The target is a GRAM domain-containing protein from the Asgard group.

Target sequence: MVKKVFQKRISEIRDKFKGKNIIISLNSANFFGQDSYKSRQIRGNGVLVLTQEELYFEMWHPKKVLKIPTTTILKVEITKSFLRKSVFRKLLKVMFQNENGEEEAAAWWVSSLDKWIEELEKVKQ

Starting binder sequence: NESPELKRFRKQLEAKFRKLLKEFEEDFKRAVAKGKSEEELSKLPNEYEVKAKAILAEFKKKNGVTKEQEPSLDELAGKFLPELLKLFGKLIQ

Folding the sequences together gives this model.
């Protein structure tokens, strides 16, 4: 019952990558923000997908899509600086060049963080 | 080493968070049974994160938690969101 509610949308998102090799994905990544949003930060849960060509995030609600071509990724790191005053947790931080040519960062909580780092380092070349 | 008081606080707080996770799962299943949309269901983890922060704040106030004790309790509370998101992920898989 529960799986059916989300399965259609999960399948729709995965269909965007038909014919591509999904290296790693997570349906419950928690988005912590992105530099360009400044005071308009929107936090939420969503699907994070890595392929050879892009890191793709789609939020369940509100519907927000962030596409980061792997060729634009500048650095991948672990950070706790955003959350120093709240709780001890490590985030995946990805620095990239956005569509305006500006350096920007986005961050997520993900399970299996070390694996996300490893796979991202392989593709960002 | 932890003091006996801090050990007691950690156990009490951990029990509150375990109960909150069970409440989350029950609320999620009830919302599914009521026909809530995936968008509506995806808001529940955020609501429960807010509840967890409130539980921690109230716990610190009620028990007179000292500044030396806070980091240990903050660390425990920091594990709640990962646990919540892992459970959410299982429920929507």
């Amino acid at each position: 019952m529960v799986k059916k509610v989300f399965q259609k949308r999960i399948s729709e998102i995965r269909d965007k990558f038909k014919g591509k090799n999904i290296i790693i994905s997570l349906n419950s990544a928690n988005f912590f923000g992105q530099d360009s949003y400044k005071s308009r930060q929107i936090r939420g849960n969503g699907v994070l997908v890595l392929t050879q060509e892009e890191l793709y995030f789609e939020m369940w609600h509100p519907k927000k899509v962030l596409k980061i071509p792997t060729t634009t990724i500048l650095k991948v790191e672990i950070t706790k600086s955003f959350l120093r005053k709240s709780v001890f947790r490590k985030l995946l931080k990805v620095m990239f060049q956005n569509e305006n040519g500006e350096e920007e960062a986005a961050a997520w909580w993900v399970s299996s963080l070390d694996k996300w780092i490893e796979e991202l380092e392989k593709v960002k070349q | 080493n932890e003091s006996p008081e801090l050990k007691r606080f950690r156990k009490q707080l951990e029990a509150k968070f375990r109960k909150l996770l069970k409440e989350f799962e029950e609320d999620f299943k009830r919302a599914v049974a009521k026909g809530k949309s995936e968008e509506e269901l995806s808001k529940l983890p955020n609501e429960y994160e807010v509840k967890a922060k409130a539980i921690l704040a109230e716990f610190k106030k009620k028990n007179g938690v000292t500044k030396e004790q806070e980091p240990s309790l903050d660390e425990l509370a920091g594990k709640f969101l990962p646990e919540l998101l892992k459970l959410f992920g299982k429920l929507i898989q």

All structures and changes in binding described here are computed predictions, not measurements.

The first variant is E38I. Binder E38, in helix 2, lies against target F6 and R9 and forms a salt bridge with R9. E38I — predicted call: far worse. The binder no longer has a reliable placement on the target. Isoleucine cannot pair with arginine, so the missing charge is a plausible cause. The starting design remains the current lead.

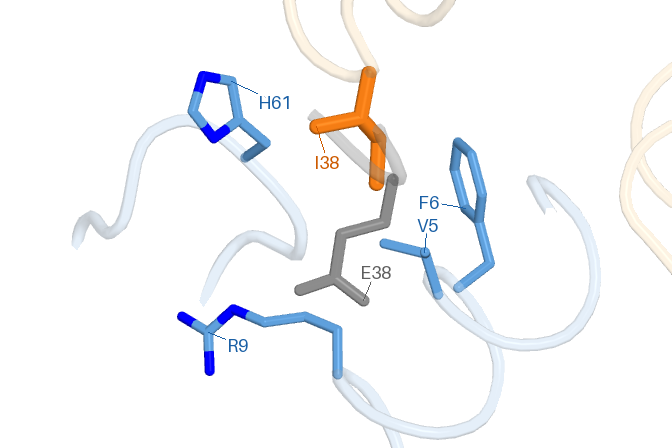
E38I near target V5, F6, R9 and H61, with the old side chain in gray, the new one in orange and target residues in blue. These views use one predicted model apiece and draw its polar contacts as dashes; the description keeps to bonds found in a majority of the models.

Q93N shortens the binder's C-terminal residue, which has a backbone hydrogen bond with target Q7. As for this mutation, the binder ends up with worse predicted binding. Its pose is uncertain, leaving no contacts to explain the cost of so small a change. Q93 stays.

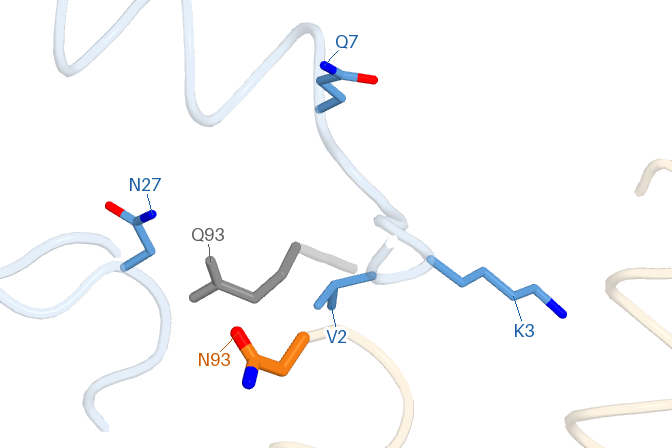
Q93N near target V2, K3, Q7 and N27.

S37G and K86E come together. Binder S37, in a loop, has no consistent target contact, while K86 in helix 3 grazes target W109. If the binder takes on both, its engagement with the target will likely be enhanced. G37 brushes target V5, and E86 settles against W109. Binder S42 also gains contact with target F6, and binder P82 with target R89. A more adaptable loop or a better fit beside the tryptophan could be responsible, but neither mutation is tested alone. This variant becomes the current lead.

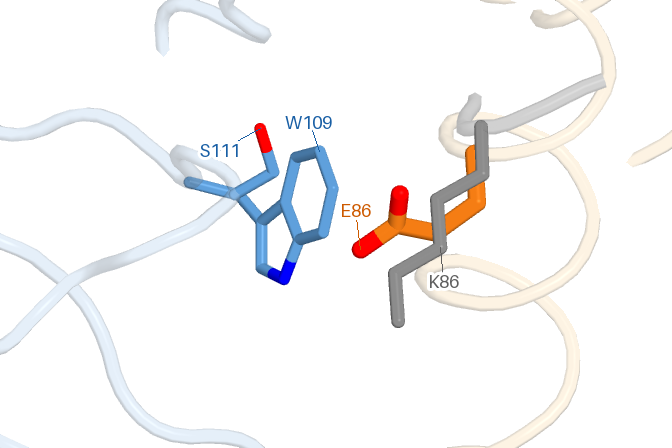
K86E beside target W109 and S111.

Q93N is tried on the new lead, where binder Q93 only skims target K3. Q93N — predicted call: no real difference. N93 makes a backbone hydrogen bond with K3 and a hydrogen bond with target N27, while binder S42 loses target F6. These changes may cancel, and the mutation's effect seems to depend on its background. It is not kept.

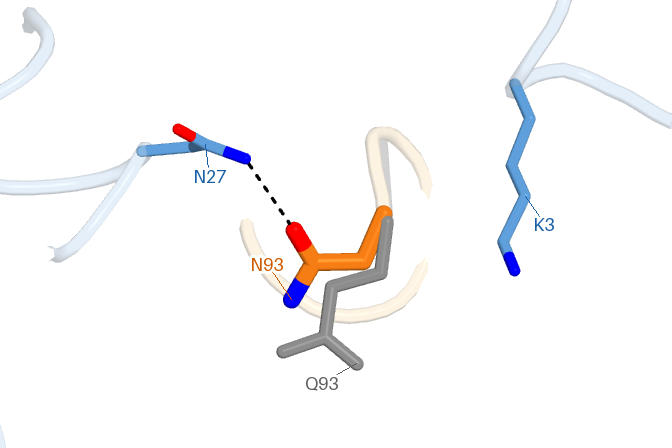
Q93N beside target K3 and N27.

The next variant combines L41K and D74E. Binder L41 in helix 2 rests on target V5 and F6, and binder D74 in helix 3 on target F88. As for this pair, the binder ends up binding far worse in the prediction. No dependable pose emerges. A charged lysine against two nonpolar residues is the natural suspect, though D74E may contribute. Both are dropped.

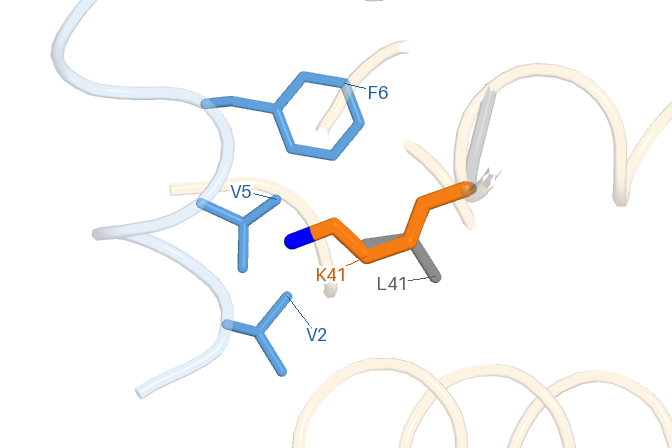
L41K near target V2, V5 and F6, with the variant laid onto the earlier design's pose.

E38I returns, now on the current lead, where binder E38 still touches target F6 and pairs with target R9. If the binder takes on E38I, its engagement will likely be impaired. I38 touches both residues, but the salt bridge is gone. Binder E39 loses its hydrogen bond to target H61, and binder L41 and S42 lose target V5 and F6, respectively. New contacts from binder K53 and A77 to target F88, and from binder Q93 to target Q7, do not compensate. The charge pair probably helps seat helix 2, and E38 stays.

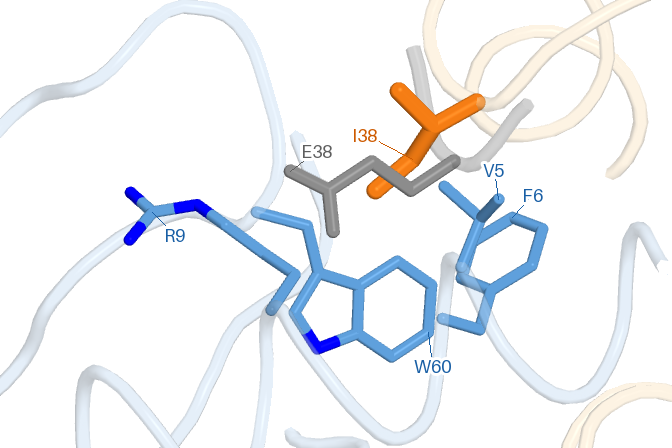
E38I among target V5, F6, R9 and W60.

E39W replaces a helix 2 glutamate of the binder that leans on target H61 and hydrogen-bonds to it. E39W — predicted call: far worse. The complex cannot be modelled with confidence. One possibility is that the bulky indole does not fit beside the target loop carrying H61. The current lead is unchanged.

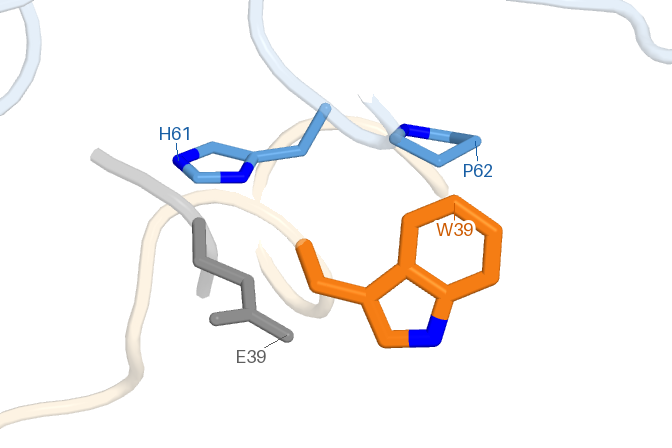
E39W beside target H61 and P62.

E39N is paired with L81E. Binder E39 has its contact and hydrogen bond with target H61, and binder L81 in helix 3 lies along target R89. As for these mutations, predicted binding ends up far worse. There is no trustworthy pose from which to divide the blame. Glutamate near arginine might look attractive, but leucine may be supplying nonpolar contact with the arginine's carbon chain. Neither is carried forward.

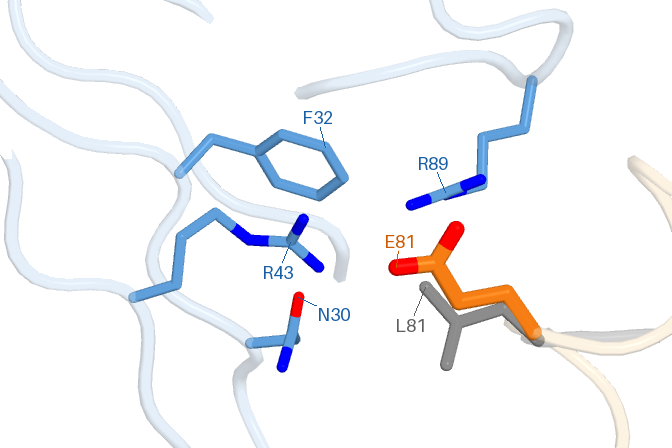
L81E near target N30, F32, R43 and R89, with the variant laid onto the earlier design's pose.

D74Q removes the charge from a binder residue that touches target F88. If the binder takes on D74Q, its engagement will likely be preserved. Q74 meets the same ring, and binder L81 adds a contact with target F32. The negative charge appears dispensable here, but with no clear gain the current lead keeps D74.

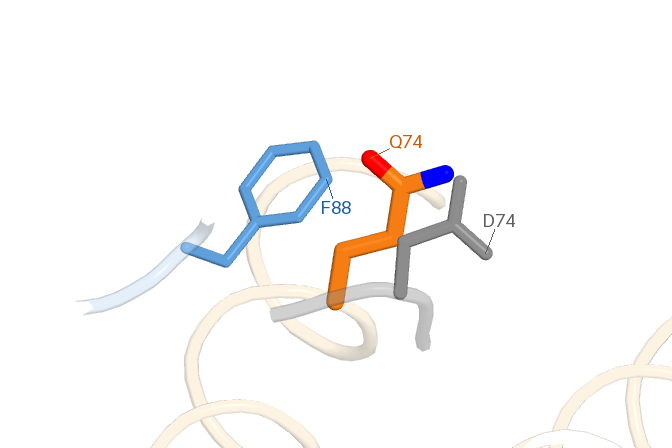
D74Q beside target F88.

P82D changes a proline within binder helix 3 that sits against target R89 and W109. P82D — predicted call: better. D82 gives up R89 but stays against W109 and hydrogen-bonds to it. Binder N46 gains a hydrogen bond to target N30, and binder K53 reaches target F88, while binder E86 and F88 lose target W109 and F6, respectively. Aspartate can accept a hydrogen bond from the indole NH, and removing proline may also relax the helix. This is the new lead.

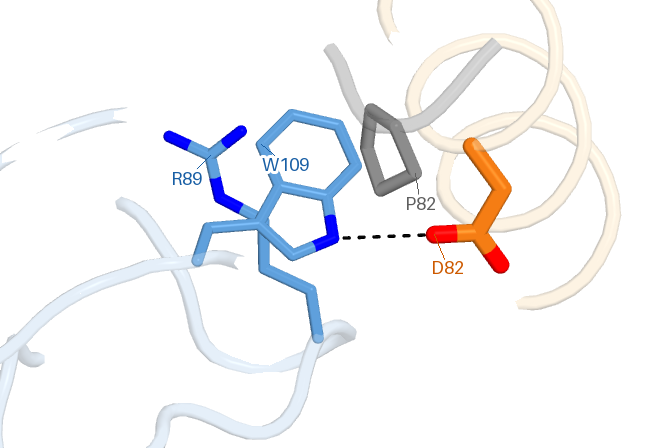
P82D beside target R89 and W109.

L41Y puts an aromatic ring where the binder's leucine meets target V5 and F6. As for L41Y, the binder is predicted to end up binding worse. Y41 keeps F6 but trades V5 for target V2, and binder S42 comes away from target W60. The larger side chain probably disturbs how helix 2 sits on this patch. L41 is retained.

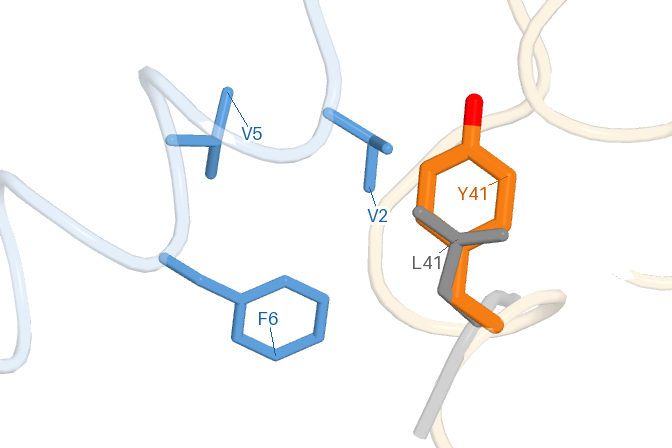
L41Y against target V2, V5 and F6.

A77E lengthens and charges a binder alanine in helix 3 that touches target F88. If the binder takes on A77E, its engagement will likely be severely impaired. E77 finds no steady partner. Binder K53 moves away from target F88 and R43, and binder S42 loses its backbone hydrogen bond with target N45, although binder K43 gains target H61. A small nonpolar group seems to suit the phenyl ring much better than a carboxylate. A77 stays.

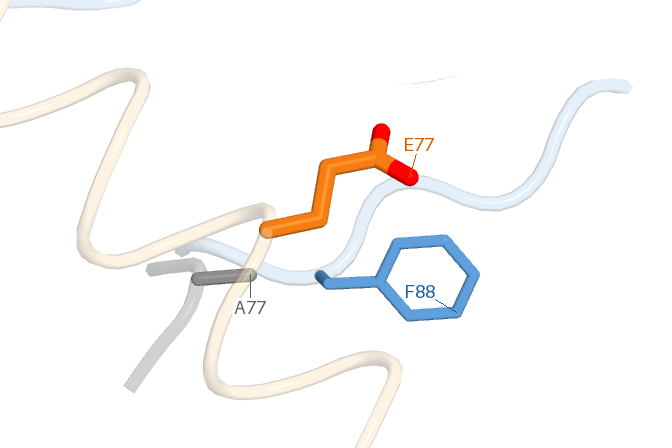
A77E beside target F88.

F88M alters the binder's own F88, in helix 3, which rests on target S28 and N45. F88M — predicted call: far worse. M88 retains only S28. Binder D82 no longer lies against target W109, binder L85 loses target N30, and binder K53 shifts away from target R43. The rigid ring may brace this stretch of the interface in a way flexible methionine cannot. The mutation is discarded.

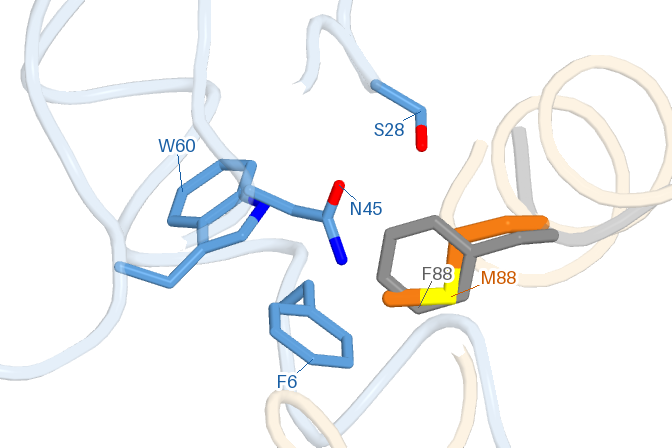
Binder F88M among target F6, S28, N45 and W60.

E39A trims a binder glutamate that, in the current lead, touches target H61 without a hydrogen bond. As for E39A, the binder ends up with better predicted binding. A39 still touches H61, and the contacts show no clear reason for the gain. Alanine favors helices and may provide the contact without placing a large polar group at the interface. The variant takes over as the current lead.

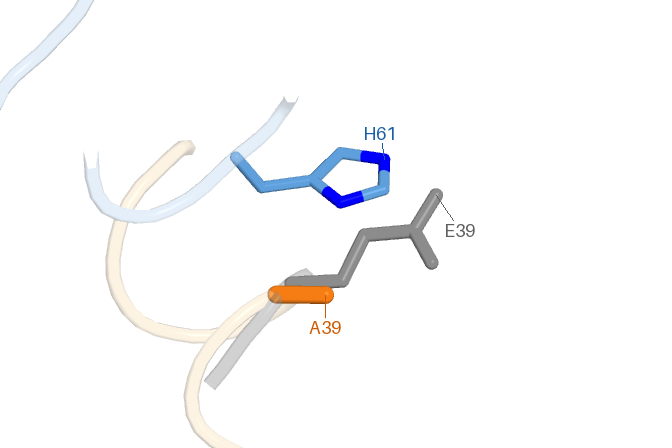
E39A beside target H61.

L85I swaps in an isomer at a helix 3 position where the binder presses on target N30 and W109. If the binder takes on L85I, its engagement will likely be weakened. I85 only grazes those residues and target S28. Branching next to the backbone probably leaves it less able to reach into this site. It is not adopted.

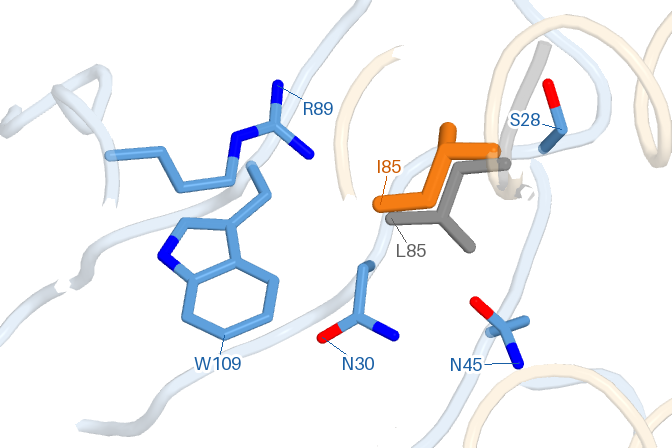
L85I among target S28, N30, N45, R89 and W109.

G78R and L91T both fall in binder helix 3. G78 makes faint contact with target F88, and L91 with target V2 and K3. G78R with L91T — predicted call: far worse. R78 lies against target F88 and R89 and hydrogen-bonds to the former's backbone, while T91 meets V2. Binder F88 shifts from target N45 to target F6. The added contacts do not explain the loss. Repulsion between the arginines or threonine's poor fit in a helix might, but the effects cannot be separated. Both are left out.

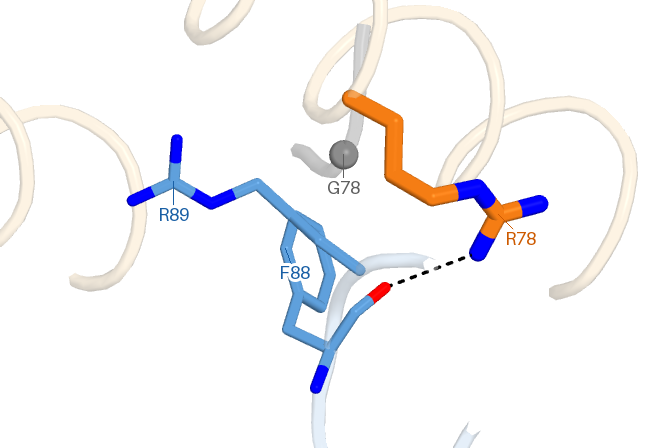
G78R beside target F88 and R89.

V32A shrinks a binder residue in helix 1 that touches target V2. As for V32A, the binder is expected to bind about as well as before. A32 still reaches V2, suggesting that a methyl group is enough here. The current lead keeps V32.

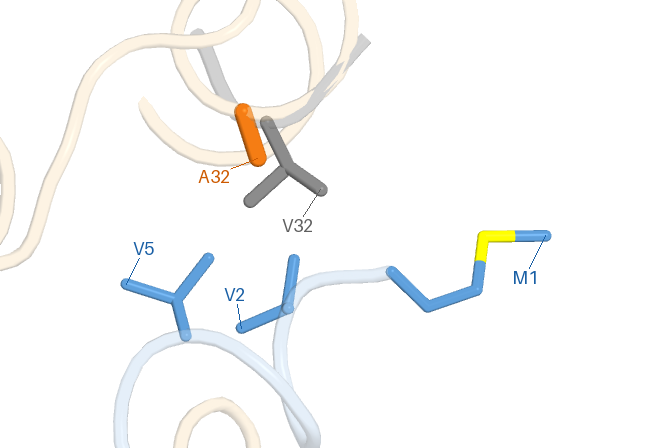
V32A near target M1, V2 and V5.

L85Q introduces an amide where the binder's leucine contacts target N30 and W109. If the binder takes on L85Q, its engagement will likely be enhanced. Q85 keeps both contacts and hydrogen-bonds to target N30, N45 and the backbone of S28. Binder E86 also gains a hydrogen bond to target S111, and binder I92 meets S28. Glutamine appears to offer the reach that isoleucine lacked, along with a donor and an acceptor suited to this polar site. The variant becomes the current lead.

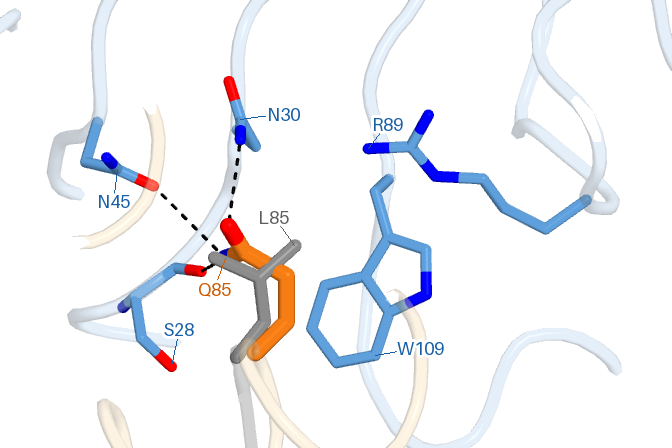
L85Q among target S28, N30, N45, R89 and W109.

V32A is repeated with Q85 in place and binder V32 still against target V2. V32A — predicted call: no appreciable difference. Alanine again holds the contact, which supports the idea that valine's extra bulk adds little. The mutation is not carried forward.

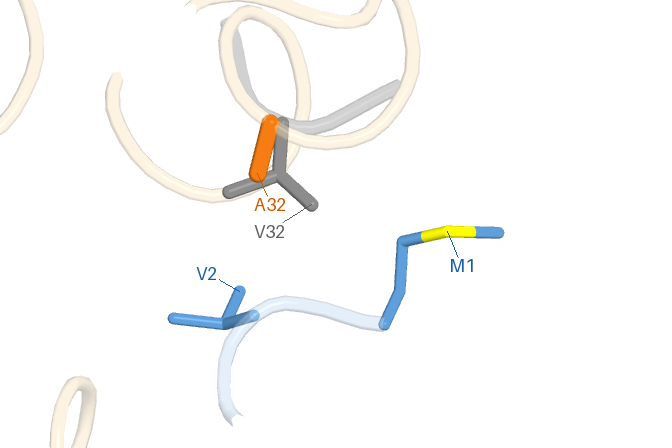
V32A beside target M1 and V2.

The best design overall carries S37G, E39A, P82D, L85Q and K86E. It is predicted to bind far better than the starting design, and its interface is modelled with confidence.

Final binder sequence: NESPELKRFRKQLEAKFRKLLKEFEEDFKRAVAKGKGEAELSKLPNEYEVKAKAILAEFKKKNGVTKEQEPSLDELAGKFLDELQELFGKLIQ

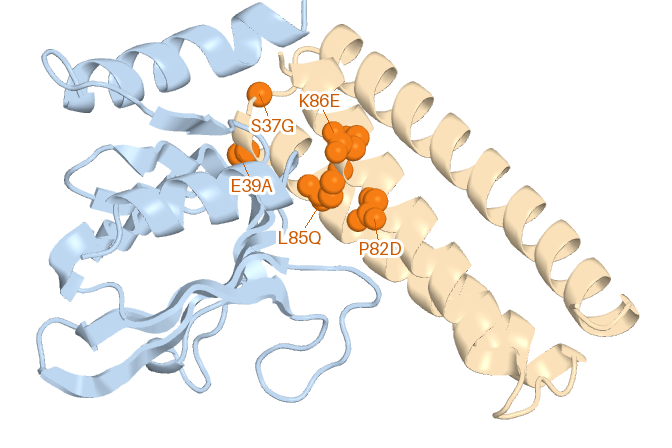
The whole final complex, with the target in pale blue, the binder in pale orange and side chains that differ from the start as orange spheres.

The predictions favor a binder that meets this target mainly through helices 2 and 3. On helix 2, they favor glutamate at 38 to pair with target R9, a small residue such as alanine at 39 beside target H61, and leucine at 41 against target V5 and F6. In the final model, binder S42 and N46 also hydrogen-bond with target N45, and binder E49 forms salt bridges with target R43 and R89, though these binder positions are never varied.

On helix 3, the predictions favor well-placed polar groups: aspartate at 82 for target W109, and glutamine at 85 for target S28, N30 and N45. Around them, they favor keeping binder A77 small and binder F88 aromatic. Support for binder G37, L81 and E86 is less direct, since it comes from paired mutations. Binder position 32 tolerates alanine, and 74 tolerates glutamine.

The changes to avoid, by these predictions, are removing the binder's charge at 38, placing large aromatics at 39 or 41, and introducing glutamate at 77, isoleucine at 85 or methionine at 88. The pairs L41K with D74E, E39N with L81E, and G78R with L91T are also strongly disfavored. Each puts a charge on a previously uncharged position facing the target, which seems to pay off where it has a well-positioned partner, as binder D82 does in target W109.